Designing an antibody Fv against an excisionase-family DNA binding domain

A glycine sat where one of the target's helices gave way to a loop, its backbone open to hydrogen bonding. The target was an excisionase-family DNA binding domain protein from Turicibacter, and the binder was an antibody Fv. All structures and binding outcomes here were computed, not measured.

Target sequence: MAKVEVAVKDKKLITLDEAAALLNTSVPTVRKLANVGLIPFLRLGTGIRIKMIDLDGFCEGLTYKKFDLDTLEIIDLLPTDISA

Starting binder: VH: EVQLVESGAEVKKPGASVKVSCKASGYTFDDYFIHWVRQAPGQRLEWMGWIGTDGISKKYSQKFQDRVTITRDTSASTAYMELSSLRSEDTAIYYCARSNGFFGFYSGGSGEPYEFYWGQGTLVTVSS VL: QSALTQPASVSGSPGQSITISCTGTSSDVRNLNYVSWFQQHPGKAPKLMLYDVSKRASGVSSRFSGSKSGNTASLTISGLQAEDEADYYCSSYTSSITLVFGGGTKLTVL

A model of the two together, with the target as the first chain:
Amino acid sequence: MAKVEVAVKDKKLITLDEAAALLNTSVPTVRKLANVGLIPFLRLGTGIRIKMIDLDGFCEGLTYKKFDLDTLEIIDLLPTDISA
Amino acid sequence: EVQLVESGAEVKKPGASVKVSCKASGYTFDDYFIHWVRQAPGQRLEWMGWIGTDGISKKYSQKFQDRVTITRDTSASTAYMELSSLRSEDTAIYYCARSNGFFGFYSGGSGEPYEFYWGQGTLVTVSS
Amino acid sequence: QSALTQPASVSGSPGQSITISCTGTSSDVRNLNYVSWFQQHPGKAPKLMLYDVSKRASGVSSRFSGSKSGNTASLTISGLQAEDEADYYCSSYTSSITLVFGGGTKLTVL
């Protein structure tokens, strides 16, 4: 039986690996974001899944902000930060 | 049924430490944050800190960061708050609470409702 | 410096509407997009009423509504009832992903 292939952009639920690819970052970074509550997750069995709409919401939430992964701080970007 | 059951009331002397436990049941403990919030008699709520789902990610209030330690034990479904160098002004009810995260950045979608569910509180009395 | 300022007390008569304010006094809470409201009856743990400014927690009456303008969030209780007499706290997450509570407002129903 041939497997049904779905492009990642069309999936409703994605894995941590897929979320990392979509965000252009690493799996450990996505796991950290989930662990600090910045990206909501659910479990399907024991597997962690992320709803695509929540990933989009995370991206909207970071518009004109930066997130420091070491300090866990979110900093508004000021006009001077952009216009350097 | 979701329950957060805190350890019993404690009486301590100035300079001692206290460790309050918060045992969870009725939900997947590993999927939720635990906050600690205290309230002195007749006073406002004071947030002390939170511990994330990995047991490593933590934040403390500036007021308490030098004296508070928050930990969790996944195998016991229990979180702990330890406050050291106790003073009389530390007399308060200490609440644990669970939340499902910091959802302010993604709230434009259809995401899950925010939850913040409180334990019954533990009275800690500090007196000589 | 992160602080949320609330009036110490408000009062109203049964059937009236009242509003409790919560003002952000520092840059890390000034937009109040993440404000939540808690109700606390004497001797009991607080209860989440509203989150994200205006969203009601499960089981909360539609008499409770929330809004914000500038640096001030508001909780409005319409059709005031005796059981609404309680302390009300606003809270918000900071840019450092910490939680701040306002000083609380005692609501008296006369």

Numbering runs sequentially along each chain, not by an antibody scheme. Binder residues are marked heavy or light, and all others belong to the target.

At the start, the glycine, Gly37, made a backbone hydrogen bond with heavy Phe102 in CDR-H3. Beside it, Asn35 and Val36 met CDR-H1 and CDR-H2, while CDR-L3 lay against Phe67, Glu73 and Ile74. This binder served as the working design, the best so far, against which each new design was compared.

The first design combined heavy D31Y and heavy F102Y, which kept predicted affinity about the same. In CDR-H1, heavy Asp31 had touched Phe41 and formed a salt bridge with Arg43. Tyrosine lay against Phe41, Leu42 and Arg43 and hydrogen-bonded to the Arg43 backbone. Heavy Tyr102 kept the Gly37 bond and reached Leu38. The added packing may have offset the lost salt bridge. Neither edit was kept.

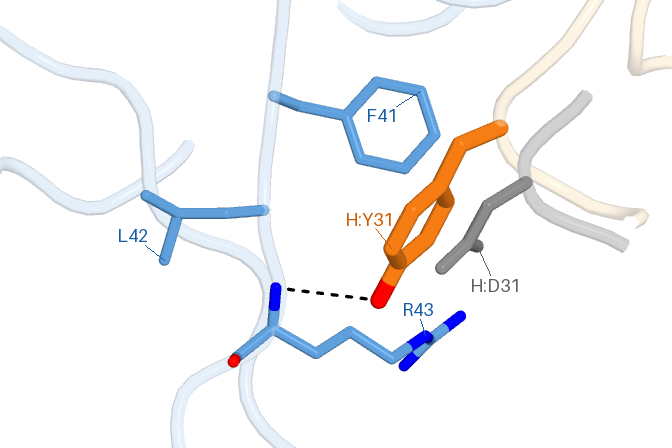
Heavy D31Y beside Phe41, Leu42 and Arg43, with the old side chain gray, the new one orange and target residues blue. The close-ups each come from a single predicted structure, whose polar contacts are dashed; the discussion ignores those that don't recur across predictions.

With heavy F102G and light S96L, predicted binding went down. The variant could not be placed reliably on the target. Glycine may have loosened the loop that bonded to Gly37, or leucine may have suited Glu73 less well than the small, polar light Ser96 had. Both edits were dropped.

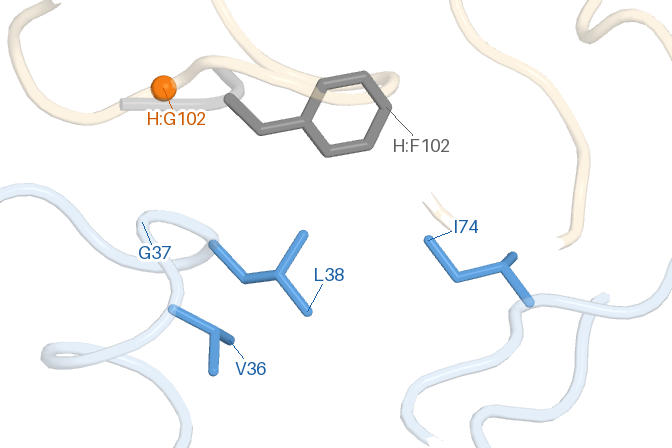
Heavy F102G, laid onto the earlier pose, with Val36, Gly37, Leu38 and Ile74.

Heavy F105G weakened the modelled interaction and left the binding position uncertain. The CDR-H3 phenylalanine had rested against Leu38, Gly61 and Ile74, and at this stage its ring probably supplied nonpolar contact that glycine could not replace. Phenylalanine stayed.

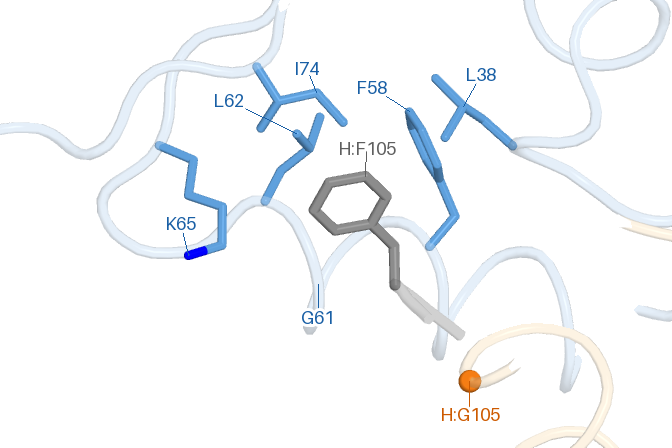
Heavy F105G, laid onto the earlier pose, with Leu38, Gly61, Ile74 and their neighbours.

After heavy G52S, predicted binding moved upward. Both glycine and serine only grazed Asn35, so the contacts did not explain the gain, although a small side chain may have steadied CDR-H2. This became the working design.

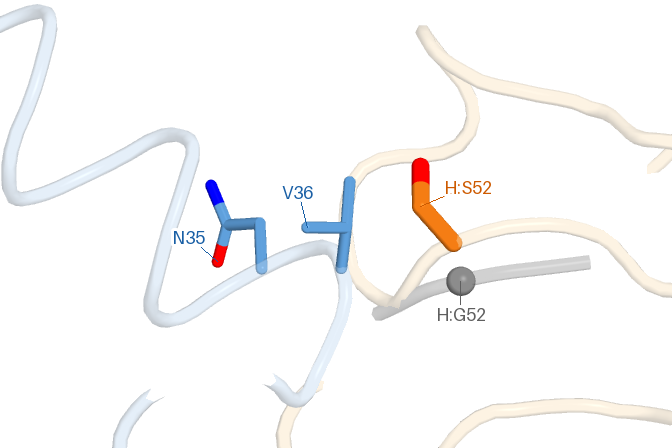
Heavy G52S beside Asn35 and Val36.

Light I97R lowered predicted affinity sharply. The CDR-L3 isoleucine had sat among Leu38, Phe67, Leu72 and Ile74, and with arginine no dependable pose emerged. Burying a charge in this hydrophobic patch was probably costly, and the edit was discarded.

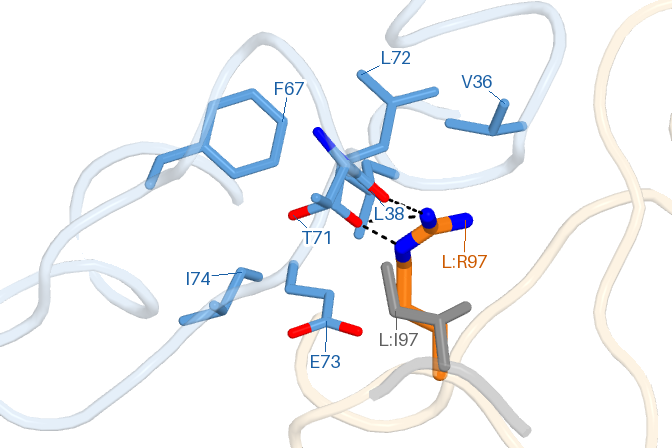
Light I97R among Val36, Leu38, Phe67, Leu72 and Ile74.

With heavy S110M, predicted binding stayed put. This CDR-H3 serine had only brushed Ile53 and Asp54. Methionine made fuller contact with Ile53, but to no apparent benefit, and serine was retained.

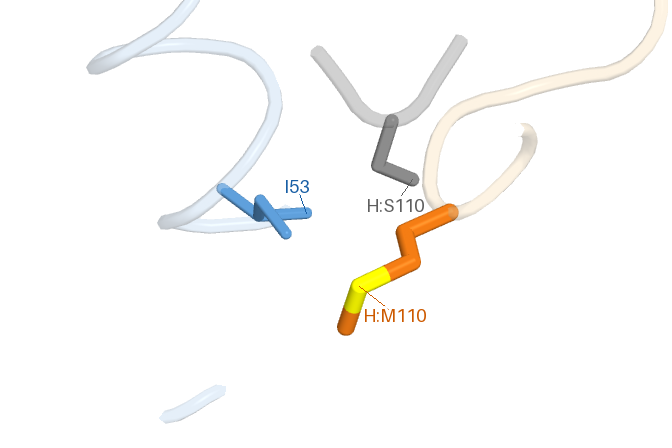
Heavy S110M beside Ile53.

Heavy E112S and light I97M together strengthened the modelled interaction. In CDR-H3, heavy Glu112 had formed a salt bridge with Lys51 but also lay near the like charge of Asp54. Serine gave up the bridge, kept contact with Pro40 and hydrogen-bonded to Asp54. Light Met97 remained against Leu38, Phe67 and Leu72, exchanging Ile74 for Val36. Relief of repulsion, the fit of a flexible hydrophobic side chain, or both could have accounted for the gain. Both edits entered the working design.

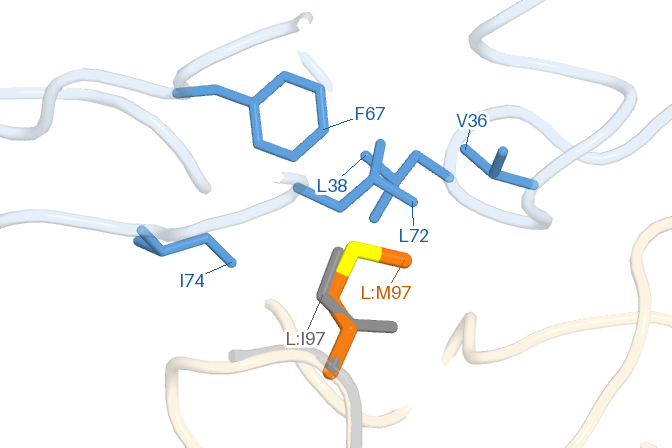
Light I97M among Val36, Leu38, Phe67, Leu72 and Ile74.

Heavy F33I moved predicted binding upward. The CDR-H1 phenylalanine had spread across Asn35, Val36 and Gly37, whereas isoleucine touched only Val36. Meanwhile, heavy Thr53 gained a hydrogen bond to the Asn35 backbone. The smaller side chain may have let CDR-H2 settle more closely against the helix end. The edit was carried forward.

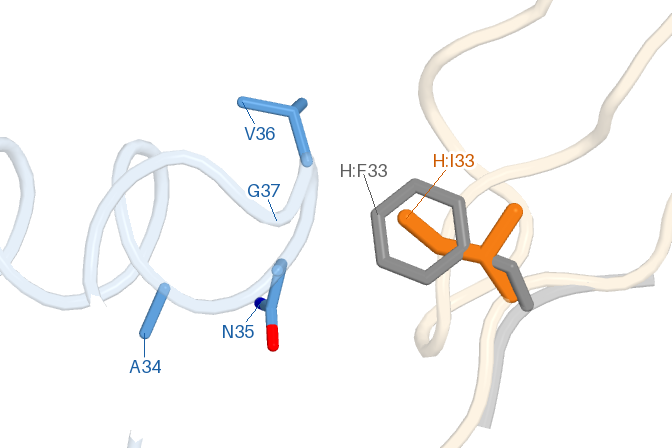
Heavy F33I beside Ala34, Asn35, Val36 and Gly37.

Heavy R106 replaced tyrosine in the next design, and this edit, heavy Y106R, left predicted affinity essentially unchanged. By now, heavy Tyr106 in CDR-H3 lay against Leu38, Gly61 and Ile74 and shared a backbone hydrogen bond with Gly61. Arginine merely skimmed Gly57. The contacts did not explain why the loss cost so little. The working design kept tyrosine.

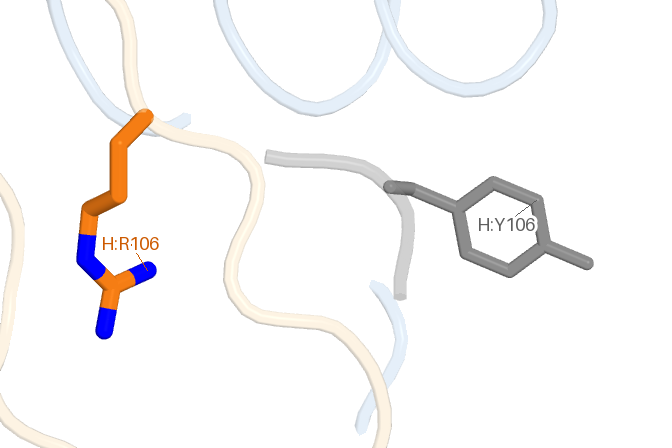
Heavy Y106R, with the old binder laid onto the new pose and no target residue close enough to draw.

When heavy I33F was paired with light M97T, predicted binding went down. The restored phenylalanine touched Gly37 instead of Val36. Threonine hydrogen-bonded to the Leu72 backbone but gave up methionine's hydrophobic contacts. Heavy Thr53 also lost a bond to the Asn35 backbone, and heavy Lys59 lost one to the Leu72 backbone. The result agreed with the earlier preference for isoleucine at heavy 33, so threonine's share was unclear. Neither edit was kept.

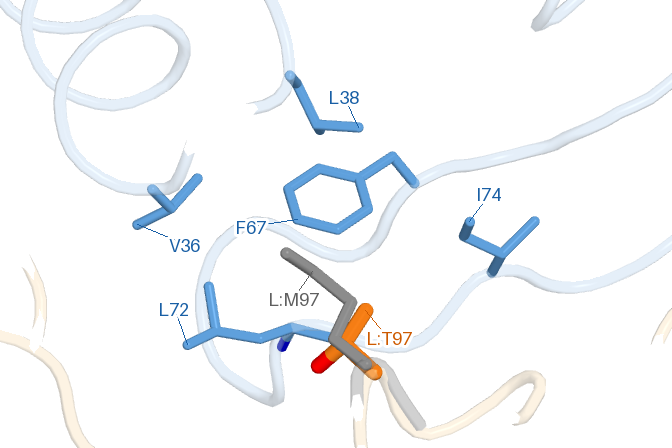
Light M97T among Val36, Leu38, Phe67, Leu72 and Ile74.

Heavy S52W with heavy F103M greatly weakened the modelled interaction, and no reliable pose was found. Heavy Ser52 had come to rest against Val36, where tryptophan probably had too little room. Heavy Phe103 in CDR-H3 had touched Pro40 and bonded to Gly37 through its backbone, so replacing its ring may also have mattered. Both edits were set aside.

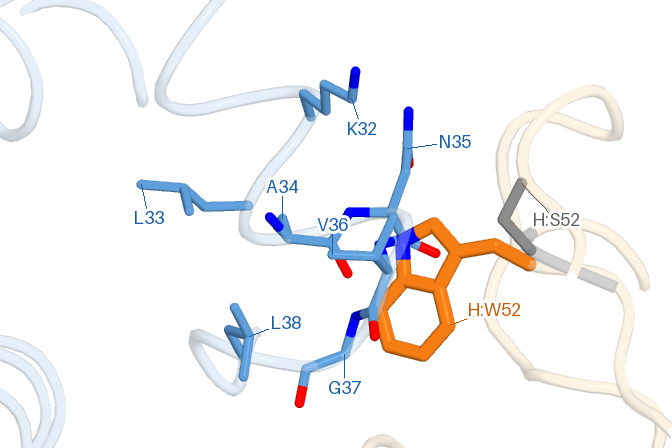
Heavy S52W, laid onto the earlier pose, with the target stretch from Lys32 to Leu38.

After heavy Y106Q, predicted binding moved neither up nor down. In place of tyrosine's contacts with Leu38, Gly61 and Ile74, glutamine hydrogen-bonded to the backbones of Leu38 and Asp54 and touched Pro40, Gly57 and Phe58. Taken with the arginine result, this suggested a tolerant position. The working design was unchanged.

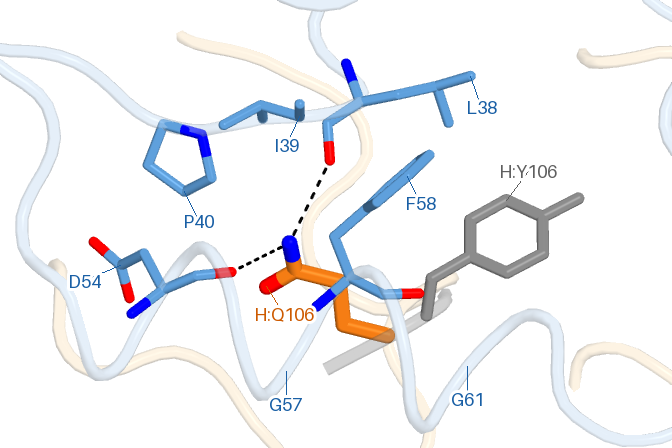
Heavy Y106Q with Leu38, Pro40, Asp54, Gly57 and Phe58.

Heavy F105G, this time with light A57P, kept predicted affinity about level. Heavy Phe105 now touched only Ile74, and glycine just brushed Leu38. Light position 57, in CDR-L2, made no lasting target contact with either side chain. The ring may have become less important since it was first removed, although compensation by proline could not be excluded. Neither edit was adopted.

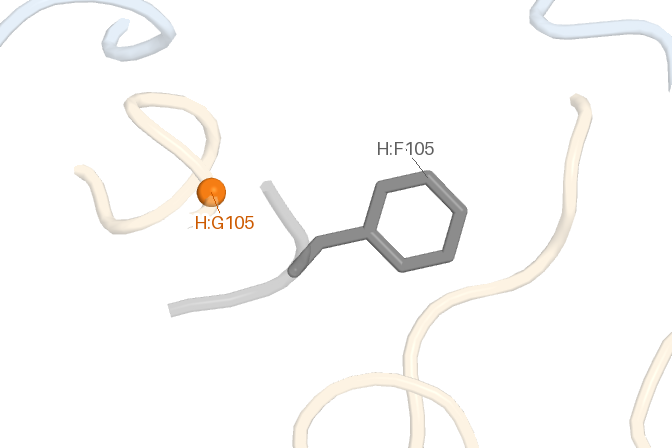
Heavy F105G, with the old binder laid onto the new pose and no target residue near enough to show.

With heavy T53Q and light R30V, predicted binding fell. Heavy Thr53 had hydrogen-bonded to both the side chain and the backbone of Asn35. Glutamine kept the backbone-to-backbone bond but reached past Asn35 to Phe41 and the Ala34 backbone, and heavy Ser52 lost contact with Val36. Light position 30, in CDR-L1, had no steady target contact before or after. A looser fit around Asn35 was a plausible cause, though untested alone. Both edits were dropped.

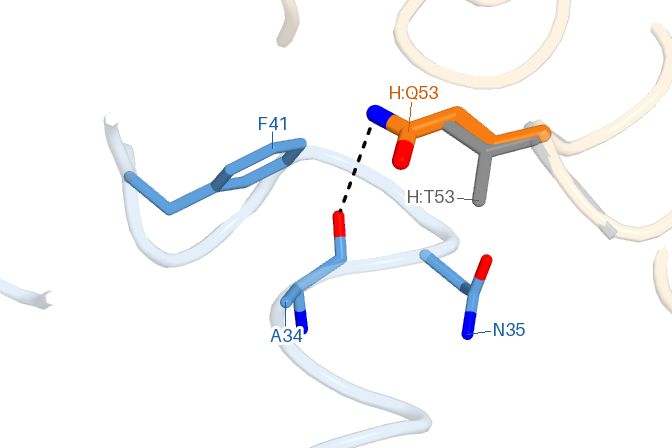
Heavy T53Q beside Ala34, Asn35 and Phe41.

Heavy S52V and heavy S110A together weakened the modelled interaction. Valine touched Asn35 as well as Val36, while alanine lost serine's hydrogen bond to Asp54 and bonded to Lys51 through its backbone. The binder shifted and made new contacts with Lys32, Pro40 and Phe58, but heavy Trp50 left Val36 and heavy Asp54 lost its bond to Asn35. The branched valine may have crowded CDR-H2, and the missing hydroxyl at heavy 110 may have contributed. Both serines stayed.

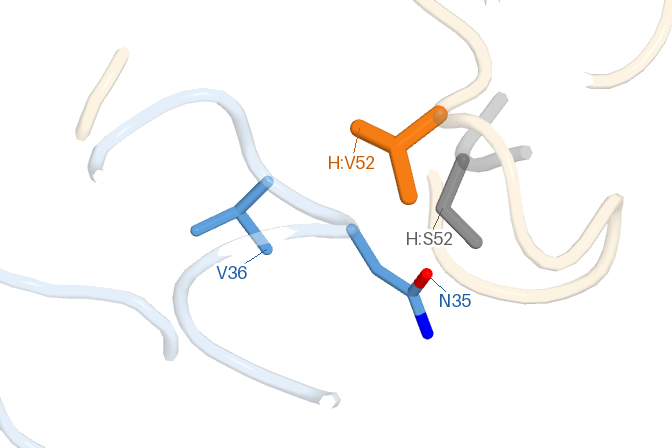
Heavy S52V beside Asn35 and Val36.

Heavy G108E left predicted binding about where it was. This CDR-H3 glycine had only grazed Gly57, and glutamate found no steady partner, suggesting a position at the margin of the site. The edit was not kept.

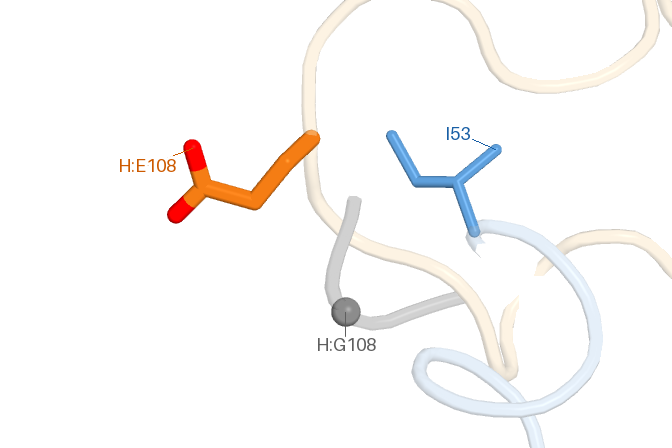
Heavy G108E, with the old binder laid onto the new pose, near Ile53.

The best design overall carried heavy F33I, heavy G52S, heavy E112S and light I97M. It was predicted to bind far better than the starting binder, with a confidently modelled interface.

Final binder: VH: EVQLVESGAEVKKPGASVKVSCKASGYTFDDYIIHWVRQAPGQRLEWMGWISTDGISKKYSQKFQDRVTITRDTSASTAYMELSSLRSEDTAIYYCARSNGFFGFYSGGSGSPYEFYWGQGTLVTVSS VL: QSALTQPASVSGSPGQSITISCTGTSSDVRNLNYVSWFQQHPGKAPKLMLYDVSKRASGVSSRFSGSKSGNTASLTISGLQAEDEADYYCSSYTSSMTLVFGGGTKLTVL

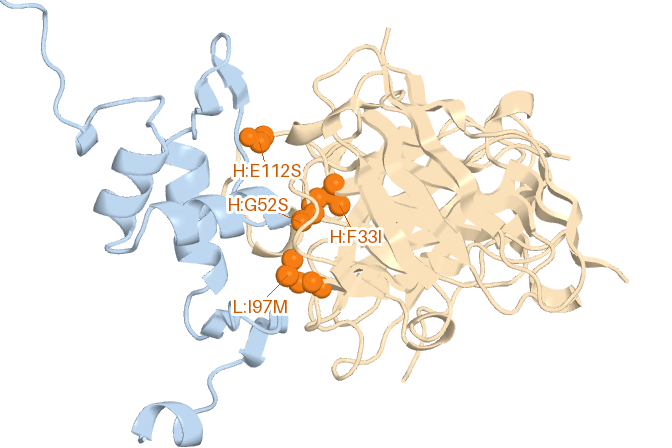
The final complex, with the target pale blue, the binder pale orange and side chains that differ from the start shown as orange spheres.

The predictions favored a close fit around Asn35, Val36 and Gly37. Isoleucine at heavy 33 and serine at heavy 52 sat against Val36 alongside heavy Trp50. The short polar side chains of heavy Thr53 and heavy Asp54 hydrogen-bonded to Asn35, while heavy Phe102 and heavy Phe103 held Gly37 through their backbones. Phenylalanine at heavy 33 was disfavored, as were the paired edits that enlarged heavy 52 or 53 or put glycine at heavy 102.

At the patch formed by Val36, Leu38, Phe67 and Leu72, the predictions favored a hydrophobic side chain at light 97, methionine in the best design, and strongly disfavored arginine. Near Asp54, the favored design used small, neutral hydrogen-bond donors at heavy 110 and 112 and avoided a facing acid. Salt bridges from heavy Asp31 to Arg43 and from heavy Lys59 to Glu73 flanked the site. Heavy 106 and 108 tolerated the changes tried, and the need for a ring at heavy 105 appeared to depend on the rest of the binder.